The target was a DUF600 family protein from an unclassified Agarivorans.

Target sequence: MDQNSVELLQKIFEIIDSDLSSKGFDYLRFEYSCLRWDGLGMKECSLTFHDDEGLHEDCSIEDHKIHFLFDDLHREMKDRGEDWKSCFIIFEQGKVKTRFGYEENPPPW

Starting antibody Fv, with its heavy chain (HC) and light chain (LC) each numbered sequentially: VH: EVKLLESGPGLVAPSESLSITCTISGFSLTRNAVSWIRQPPGKGLEWLGVITSGGGTYFNSLFKSRLSITRDNSKSQVFLEMDSLQTDDTAMYYCAKIRLLAGLEYWGQGTSVTVSS VL: EIVMTQSPKFMSTSIGDRVNITCKATQNVNGYVTWYQQKPGQSPQALIFLADFRETGVPARFTGSGSGTDFTLTINNVKSEDLADYFCLQSYGYQQTFGSGTKLEIK

Co-folded model of the target and the binder:
């Protein structure tokens, strides 16, 4: 992963970490996942976090900015030849794990 | 807390239809896909189908002609219907929440269905 | 349809041992493999997703590995609570398929 993409991931982490902490969540991980059907002009993305009580959907994160930053991440990677159609990005205990898929028409789930 | 709970008839006569309800909480059906799986006694797992966040459905090709999956988003319920049951349809039936492209994240406890005269 | 061939079907092992369970796909599944543990009388629970991502709360002695068509679940330092059936799932295609399962007994 290139330096600009790593910097975008760091910004994303800081925004989410600050938001969840300010709301009193002691989260264990948060996850971003996205499916893209660029030929159809569609995408489906999910931002969730987990704590001791289980899964929380992204309703508790205030951030139209965060979705913009994830779009910038895709654009940055696409401009460098990595036009992924699916991704999983997991932040856990100060570490990031990523998985990208390049299949043009992933299943819609 | 994410929860899924299956509710079904328990006993079904051969050639009859099966209806199972999956009641969910802790997540939204309009944002998450739900899958159906079954497990015959002492055997492995069989994927039956899925209803996507958008309401589209996909089925295991072996069962496609007999299956229907629908939902009621306002009641947080997903429904599995299966026609023309035979004794080899005896199984534990599960619903499960999909993690987008990453398998089945949370499973219900299952409901037992026996097909017998 | 993508077939997941899981082996072994049955394994008897001792506490402290290392166990490998394998799944082989009939085509490349891009690492969209999830491993499940099913203890007696319980529903399956996810251990590993995306081939090598550990679920929250799963002990580090469970690891996943593999790519392409070949995937392995490794249980290091087997404990008595690991008595269960284990299944792989591929979720790459429109048809999700499970491996046939591995029954692990502790001896």
């Amino acid at each position: 992963m290139d330096q600009n993409s790593v910097e975008l991931l760091q910004k994303i982490f800081e925004i989410i970490d600050s938001d969840l902490s300010s709301k009193g969540f002691d989260y264990l991980r948060f996850e971003y996942s996205c499916l893209r059907w660029d030929g159809l002009g569609m995408k489906e993305c999910s931002l969730t976090f987990h704590d001791d009580e289980g899964l929380h959907e992204d309703c508790s994160i205030e951030d139209h900015k965060i979705h913009f930053l994830f779009d910038d991440l895709h654009r940055e990677m696409k401009d460098r030849g990595e036009d992924w159609k699916s991704c999983f990005i997991i932040f856990e205990q100060g570490k990031v794990k990523t998985r990208f898929g390049y299949e043009e028409n992933p299943p819609p789930w | 807390e994410v929860k899924l709970l299956e509710s079904g008839p328990g006993l079904v006569a051969p050639s009859e239809s099966l209806s199972i309800t999956c009641t969910i909480s802790g997540f939204s059906l309009t944002r998450n896909a739900v899958s159906w799986i079954r497990q015959p006694p002492g055997k492995g797992l069989e994927w039956l189908g899925v209803i996507t966040s958008g309401g589209g459905t996909y089925f295991n090709s072996l069962f496609k002609s007999r299956l229907s999956i629908t939902r009621d988003n306002s009641k947080s319920q997903v429904f599995l219907e299966m026609d023309s049951l035979q004794t080899d349809d005896t199984a534990m039936y599960y619903c499960a929440k999909i993690r987008l492209l990453a398998g089945l994240e949370y499973w219900g406890q299952g409901t037992s269905v026996t097909v017998s005269s | 349809e993508i077939v997941m061939t899981q082996s072994p079907k049955f394994m008897s092992t001792s506490i402290g041992d290392r166990v490998n369970i394998t799944c082989k796909a009939t085509q490349n599944v891009n690492g969209y493999v999830t491993w499940y543990q099913q203890k007696p009388g319980q529903s399956p629970q996810a251990l590993i997703f995306l081939a090598d991502f550990r679920e929250t709360g799963v002990p580090a002695r469970f690891t996943g590995s593999g790519s392409g068509t070949d995937f392995t679940l490794t249980i290091n330092n087997v404990k008595s609570e690991d008595l269960a059936d284990y299944f792989c799932l591929q979720s790459y295609g429109y048809q999700q398929t499970f491996g046939s399962g591995t029954k692990l007994e502790i001896k």

Every structure and effect described here was computed rather than measured, with designs judged by how a structure prediction model scored their interface.

The first round changed HC Arg99 to Leu and LC Tyr94 to Thr, and the design ranked far lower than the starting one, which remained the incumbent. HC Arg99, in CDR-H3, had formed a salt bridge with the target's Glu31 and rested against its Phe88. LC Tyr94, in CDR-L3, had covered Pro107, Pro108 and Trp109 at the target's C-terminus. The variant could not be placed reliably on the target, so there were no new contacts to read. Leucine cannot pair with a carboxylate, and threonine offers far less surface than tyrosine, but this round could not show which loss mattered.

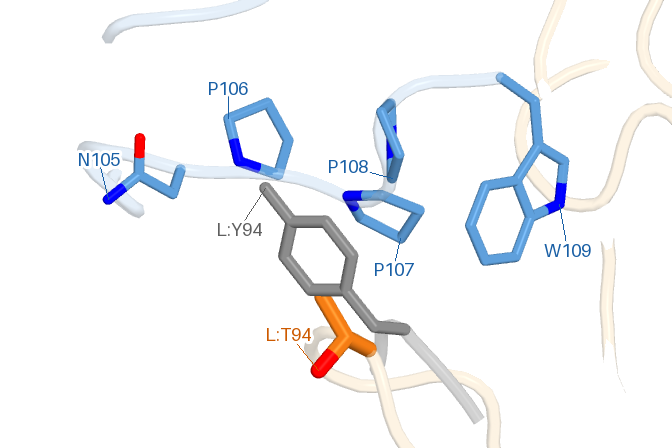
LC Tyr94 to Thr beside target residues Asn105 to Trp109, with the old side chain in gray, the new one in orange and the target's residues in blue. In every panel, a dashed line is a polar contact in that particular model; the text goes by what most predictions agree on, which may be fewer bonds.

Round two combined HC Asn32 to Tyr with HC Leu100 to Arg. The pair was inferior by the score and was dropped. In CDR-H1, the asparagine had only grazed the target's Glu57, whereas the tyrosine lay against it. In CDR-H3, the leucine had nestled among the target's Ser33, Cys34, Leu35 and Trp109. The arginine kept Leu35 but left the others, forming hydrogen bonds to the target's Ser46 and the backbone of Glu44. Those bonds may have been poor compensation for lost nonpolar contact, although the tyrosine could also have contributed to the decline.

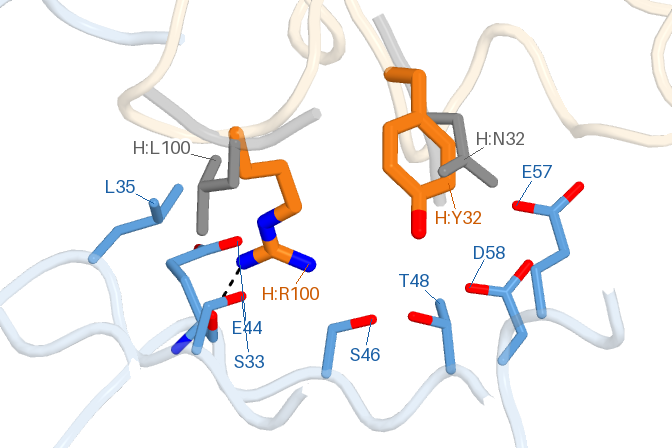
HC Leu100 to Arg and HC Asn32 to Tyr, with target residues including Leu35, Glu44, Ser46 and Glu57.

In round three, HC Leu101 to Tyr was computed to be strongly unfavorable, and the leucine stayed. This CDR-H3 residue had fitted among the target's Leu35, Ser86, Phe88 and Pro107, while its backbone was hydrogen-bonded to that of Trp109. With tyrosine there, the model found no dependable arrangement of the complex. The likely reading was that this largely hydrophobic site suited a compact, branched side chain and could not accommodate a longer, rigid ring tipped with a hydroxyl.

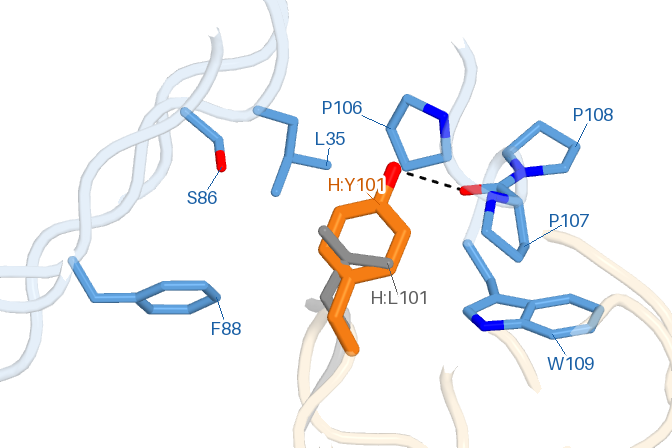
HC Leu101 to Tyr, with target residues including Leu35, Ser86, Phe88 and Trp109.

Round four took LC Thr56 to Val, which ranked higher and became the incumbent. At the end of CDR-L2, the threonine had touched the target's Leu28 and made a hydrogen bond to its Arg29. Valine has nearly the same shape, with a methyl in place of the hydroxyl, and it settled against the target's Arg29 and His50 instead. The hydrogen bond was evidently dispensable. Arginine and histidine both present flat faces, and these may have been better served by a small nonpolar neighbor.

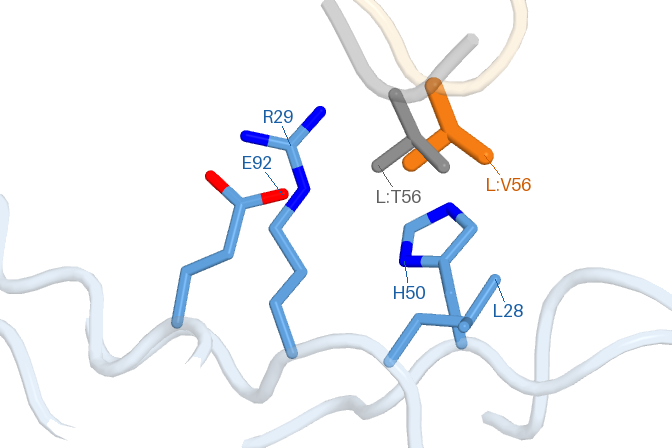
LC Thr56 to Val, with the target's Leu28, Arg29, His50 and Glu92.

Round five changed LC Arg54 to Tyr, also in CDR-L2. The result was superior by the score, and the tyrosine was carried forward along with LC Val56. Both the old and the new residue bonded to the target's Arg29 through their backbone, so the local contacts did not explain the gain. Farther away, HC Leu100 picked up a contact with the target's Cys45. One possibility was that removing a positive charge helped a loop that faced the target's basic Arg29, Lys97 and Arg99.

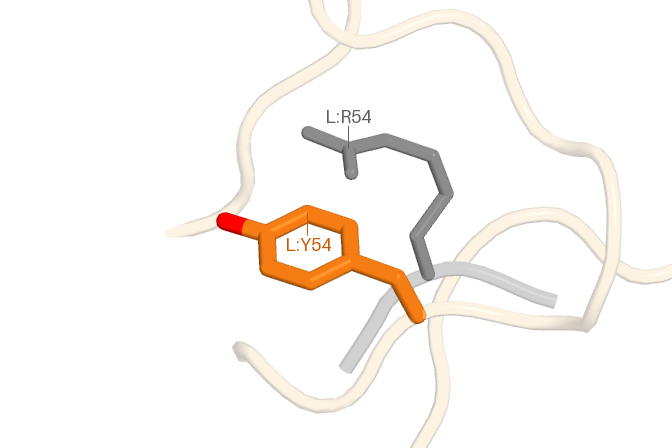
LC Arg54 to Tyr, with no target residue close enough to be drawn.

Round six paired HC Lys97 to Phe with LC Tyr92 to Trp. Together they were computed to be favorable, and both entered the incumbent. At the base of CDR-H3, the phenylalanine only brushed the target's Leu55, just as the lysine had. The visible change was in CDR-L3, where the tyrosine had rested on the target's Glu103 and the tryptophan extended over Pro106 and Pro107 as well. Proline rings stack well on aromatic faces, so the broader indole was a plausible source of the gain, though neither substitution was tested alone.

The surrounding interface shifted too. HC Thr52 gained contact with the target's Pro108, HC Leu101 with its Phe88, and LC Ser91 formed a backbone hydrogen bond to its Trp109. Meanwhile HC Leu100 let go of the target's Ser33 and Cys45, and LC Tyr32 lost a hydrogen bond to its Ser86.

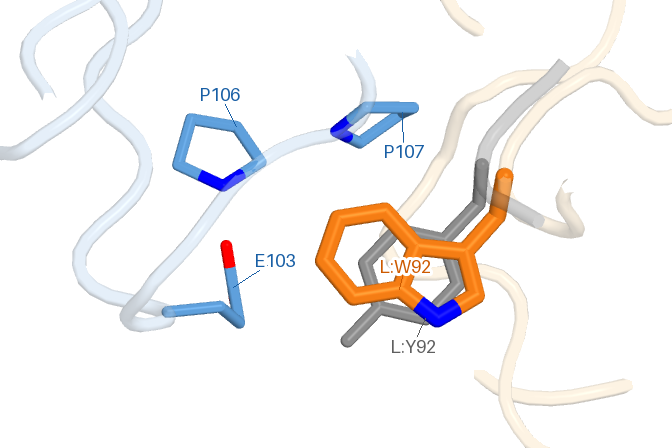
LC Tyr92 to Trp, with the target's Glu103, Pro106 and Pro107.

In round seven, LC Tyr54 to Trp ranked level with the incumbent, so the tyrosine remained. The backbone hydrogen bond to the target's Arg29 persisted, and the larger ring found no additional partner. This fitted the idea that the earlier gain at this position came from replacing the charged arginine, although a general preference for an aromatic residue would have fitted as well.

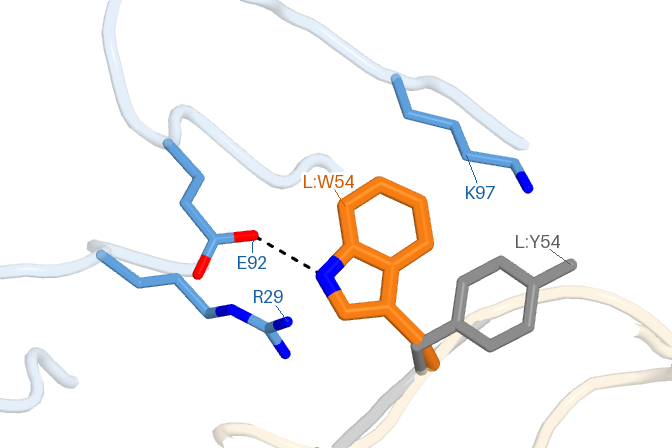
LC Tyr54 to Trp, with the target's Arg29, Glu92 and Lys97.

Round eight changed HC Tyr58 to Phe, which was computed to be neutral and was not adopted. In CDR-H2, either ring lay against the target's Pro108 and Trp109. Since the two residues differ only by a hydroxyl, the ring appeared to supply whatever this position contributed.

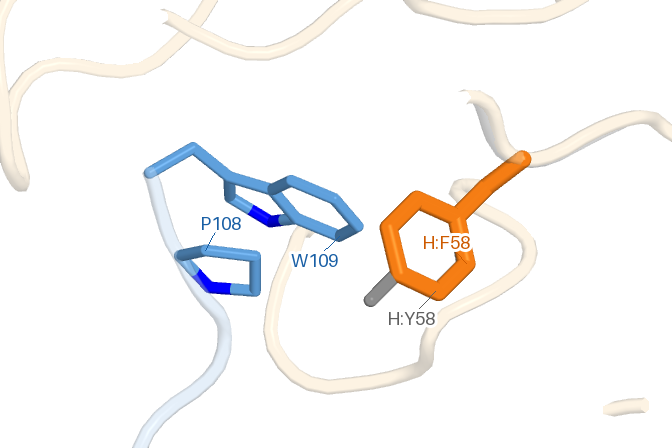
HC Tyr58 to Phe, with the target's Pro108 and Trp109.

For round nine, LC Tyr94 to Asn scored about the same as the incumbent, which kept its tyrosine. The ring had spanned the target's Pro107, Pro108 and Trp109, while the asparagine scarcely reached Trp109. A salt bridge between HC Arg31 and the target's Glu57 also disappeared. The contacts did not explain why such losses cost so little. The tolerance did suggest that losing HC Arg99 had been the larger problem in round one, although that round used threonine at LC position 94 and an earlier design.

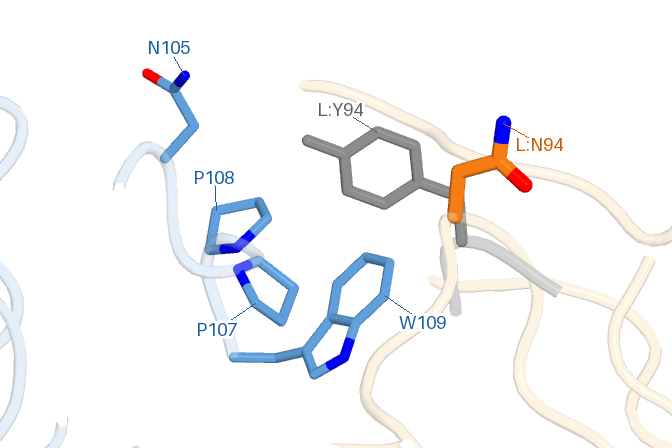
LC Tyr94 to Asn, with the target's Asn105, Pro107, Pro108 and Trp109.

Round ten, HC Phe27 to Leu, left the ranking essentially unchanged, and the incumbent stood. The phenylalanine in CDR-H1 had leaned on the target's Glu57, a loop residue with which the leucine made only glancing contact. The salt bridge from HC Arg31 to that glutamate was again absent. Contacts with the target's Glu57 therefore seemed to count for little.

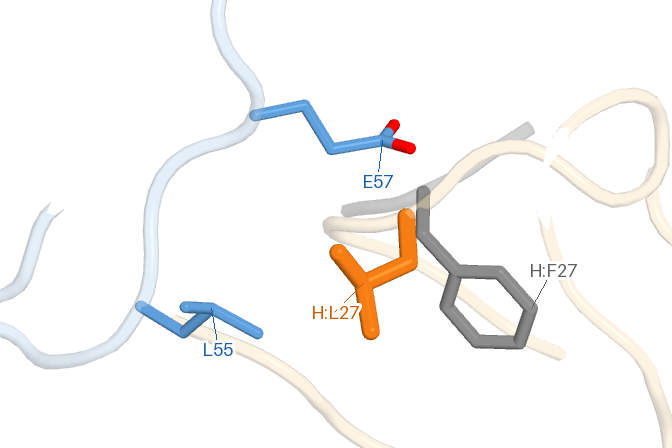
HC Phe27 to Leu, with the target's Leu55 and Glu57.

In round eleven, LC Tyr32 to Thr ranked lower and was discarded. The tyrosine, in CDR-L1, had lain against the target's Pro107, whereas the threonine held no consistent contact with the target. The losses spread across the binder, as HC Val50 and HC Leu100 parted from the target's Trp109 and HC Thr52 from its Pro108. At the HC N-terminus, Glu1 and Val2 gained backbone hydrogen bonds to the target's His56 and Leu55, respectively, but HC Glu1 also came near the like charge of the target's Glu53. The tyrosine ring may thus have helped seat the target's whole proline-rich tail against the antibody.

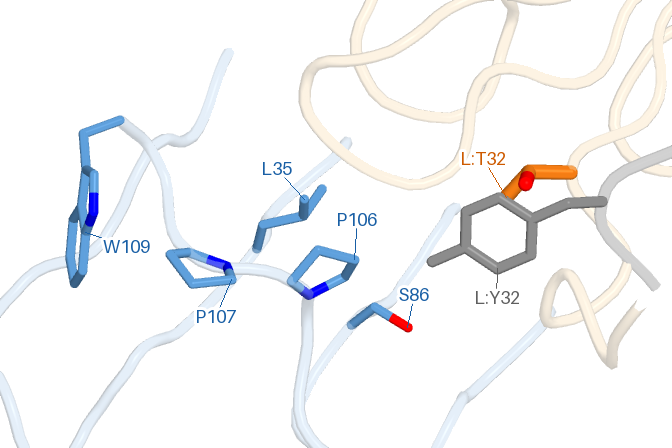
LC Tyr32 to Thr, with target residues including Ser86, Pro106, Pro107 and Trp109.

Round twelve took LC Leu50 to Ile, which was neither superior nor inferior by the score, so the leucine was retained. Both isomers, at the start of CDR-L2, touched the target's Phe88 and made a backbone hydrogen bond to its Arg99. Isoleucine also pressed against that arginine, without evident benefit. Either branched hydrophobic side chain seemed adequate here.

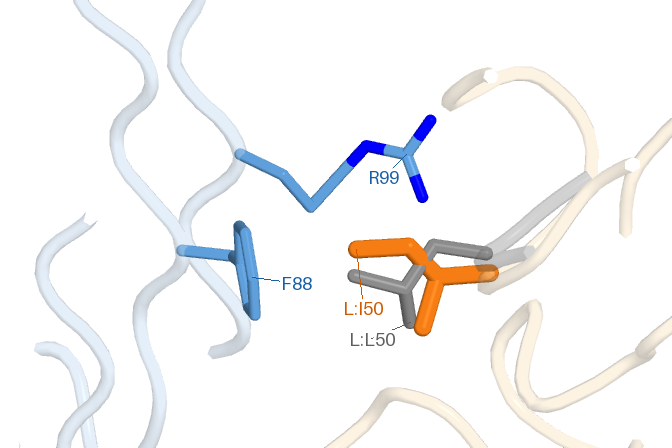
LC Leu50 to Ile, with the target's Phe88 and Arg99.

Round thirteen brought together HC Leu101 to Asp and LC Trp92 to Phe. The combination was far inferior by the score, and neither substitution was kept. The leucine had sat among the target's Leu35, Ser86 and Phe88, and the tryptophan across its Glu103, Pro106 and Pro107. The variant gave no trustworthy model of the complex. Aspartate was the likelier cause, because burying a carboxylate among nonpolar groups is costly and because earlier designs had tolerated a single ring, tyrosine, at LC position 92. The two effects were not separated, however.

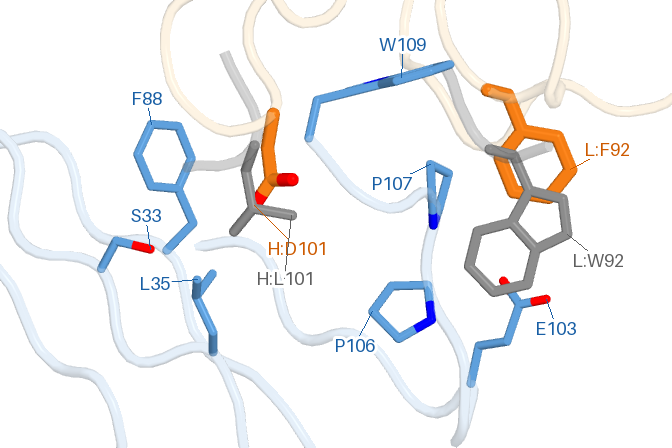
HC Leu101 to Asp and LC Trp92 to Phe, with target residues including Leu35, Phe88, Glu103, Pro106 and Pro107.

In round fourteen, HC Phe97 to Gln made no appreciable difference to the score, and the phenylalanine stayed. Glutamine skimmed the target's Leu55 as lightly as phenylalanine had. Elsewhere, HC Leu100 regained the target's Cys45, and HC Arg31 lost its salt bridge to the target's Glu57. An aromatic ring was apparently unnecessary here, which pointed toward LC Trp92 as the source of the gain in round six. Still, both phenylalanine and glutamine lack the original lysine's charge, so a benefit from removing that charge remained possible.

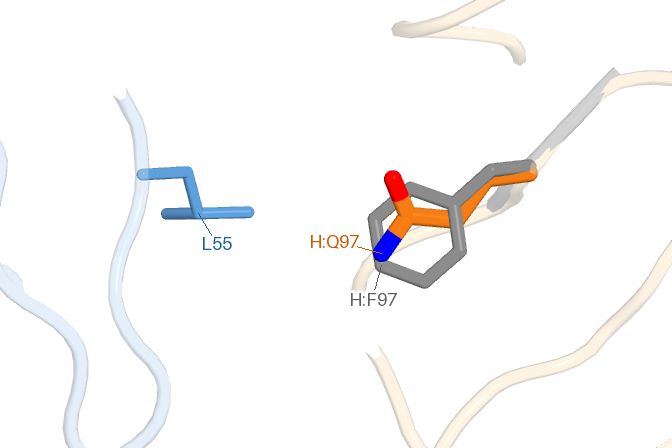
HC Phe97 to Gln, with the target's Leu55.

Round fifteen changed HC Thr52 to Ile, which ranked alongside the incumbent and did not replace it. Both residues, in CDR-H2, contacted the target's Pro108 and Trp109. They share a branch at the beta carbon, and that common shape may have been enough, with the extra hydrophobic bulk adding nothing detectable.

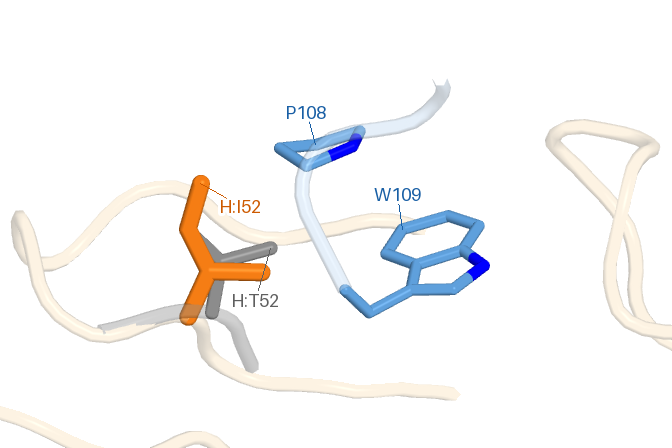
HC Thr52 to Ile, with the target's Pro108 and Trp109.

The best design overall was the one established in round six, carrying LC Arg54 to Tyr, LC Thr56 to Val, LC Tyr92 to Trp and HC Lys97 to Phe. It ranked far higher than the starting design, and its interface was predicted with confidence.

Final sequence: VH: EVKLLESGPGLVAPSESLSITCTISGFSLTRNAVSWIRQPPGKGLEWLGVITSGGGTYFNSLFKSRLSITRDNSKSQVFLEMDSLQTDDTAMYYCAFIRLLAGLEYWGQGTSVTVSS VL: EIVMTQSPKFMSTSIGDRVNITCKATQNVNGYVTWYQQKPGQSPQALIFLADFYEVGVPARFTGSGSGTDFTLTINNVKSEDLADYFCLQSWGYQQTFGSGTKLEIK

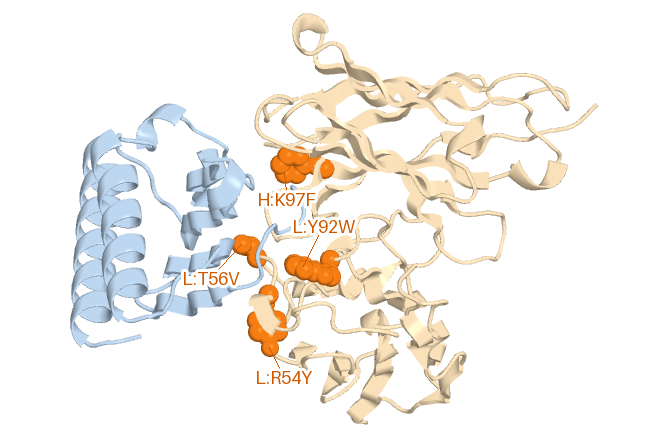
The whole final complex, with the target in pale blue, the binder in pale orange and the side chains that differ from the start as orange spheres.

Taken together, the predictions favored a binder that cradled the target's C-terminal tail, Pro106 to Trp109, while covering the neighboring strands. Along the prolines they favored aromatic rings, with tyrosine at LC position 32 and probably tryptophan at LC position 92. On the strands they favored leucine at HC position 101, against the target's Leu35 and Phe88. Less certainly, because the evidence came from paired substitutions, they supported arginine at HC position 99 to meet the target's Glu31, and leucine at HC position 100 beside its Trp109. Near the target's Arg29, they preferred valine at LC position 56 and an uncharged aromatic residue at LC position 54.

HC positions 27, 52, 58 and 97 and LC positions 50 and 94 each accepted a substitution with little computed effect. The changes to avoid, by these predictions, were a bulky ring at HC position 101, a small residue in place of LC Tyr32 and, probably, a charge at HC position 100 or 101 or the loss of the one at HC position 99.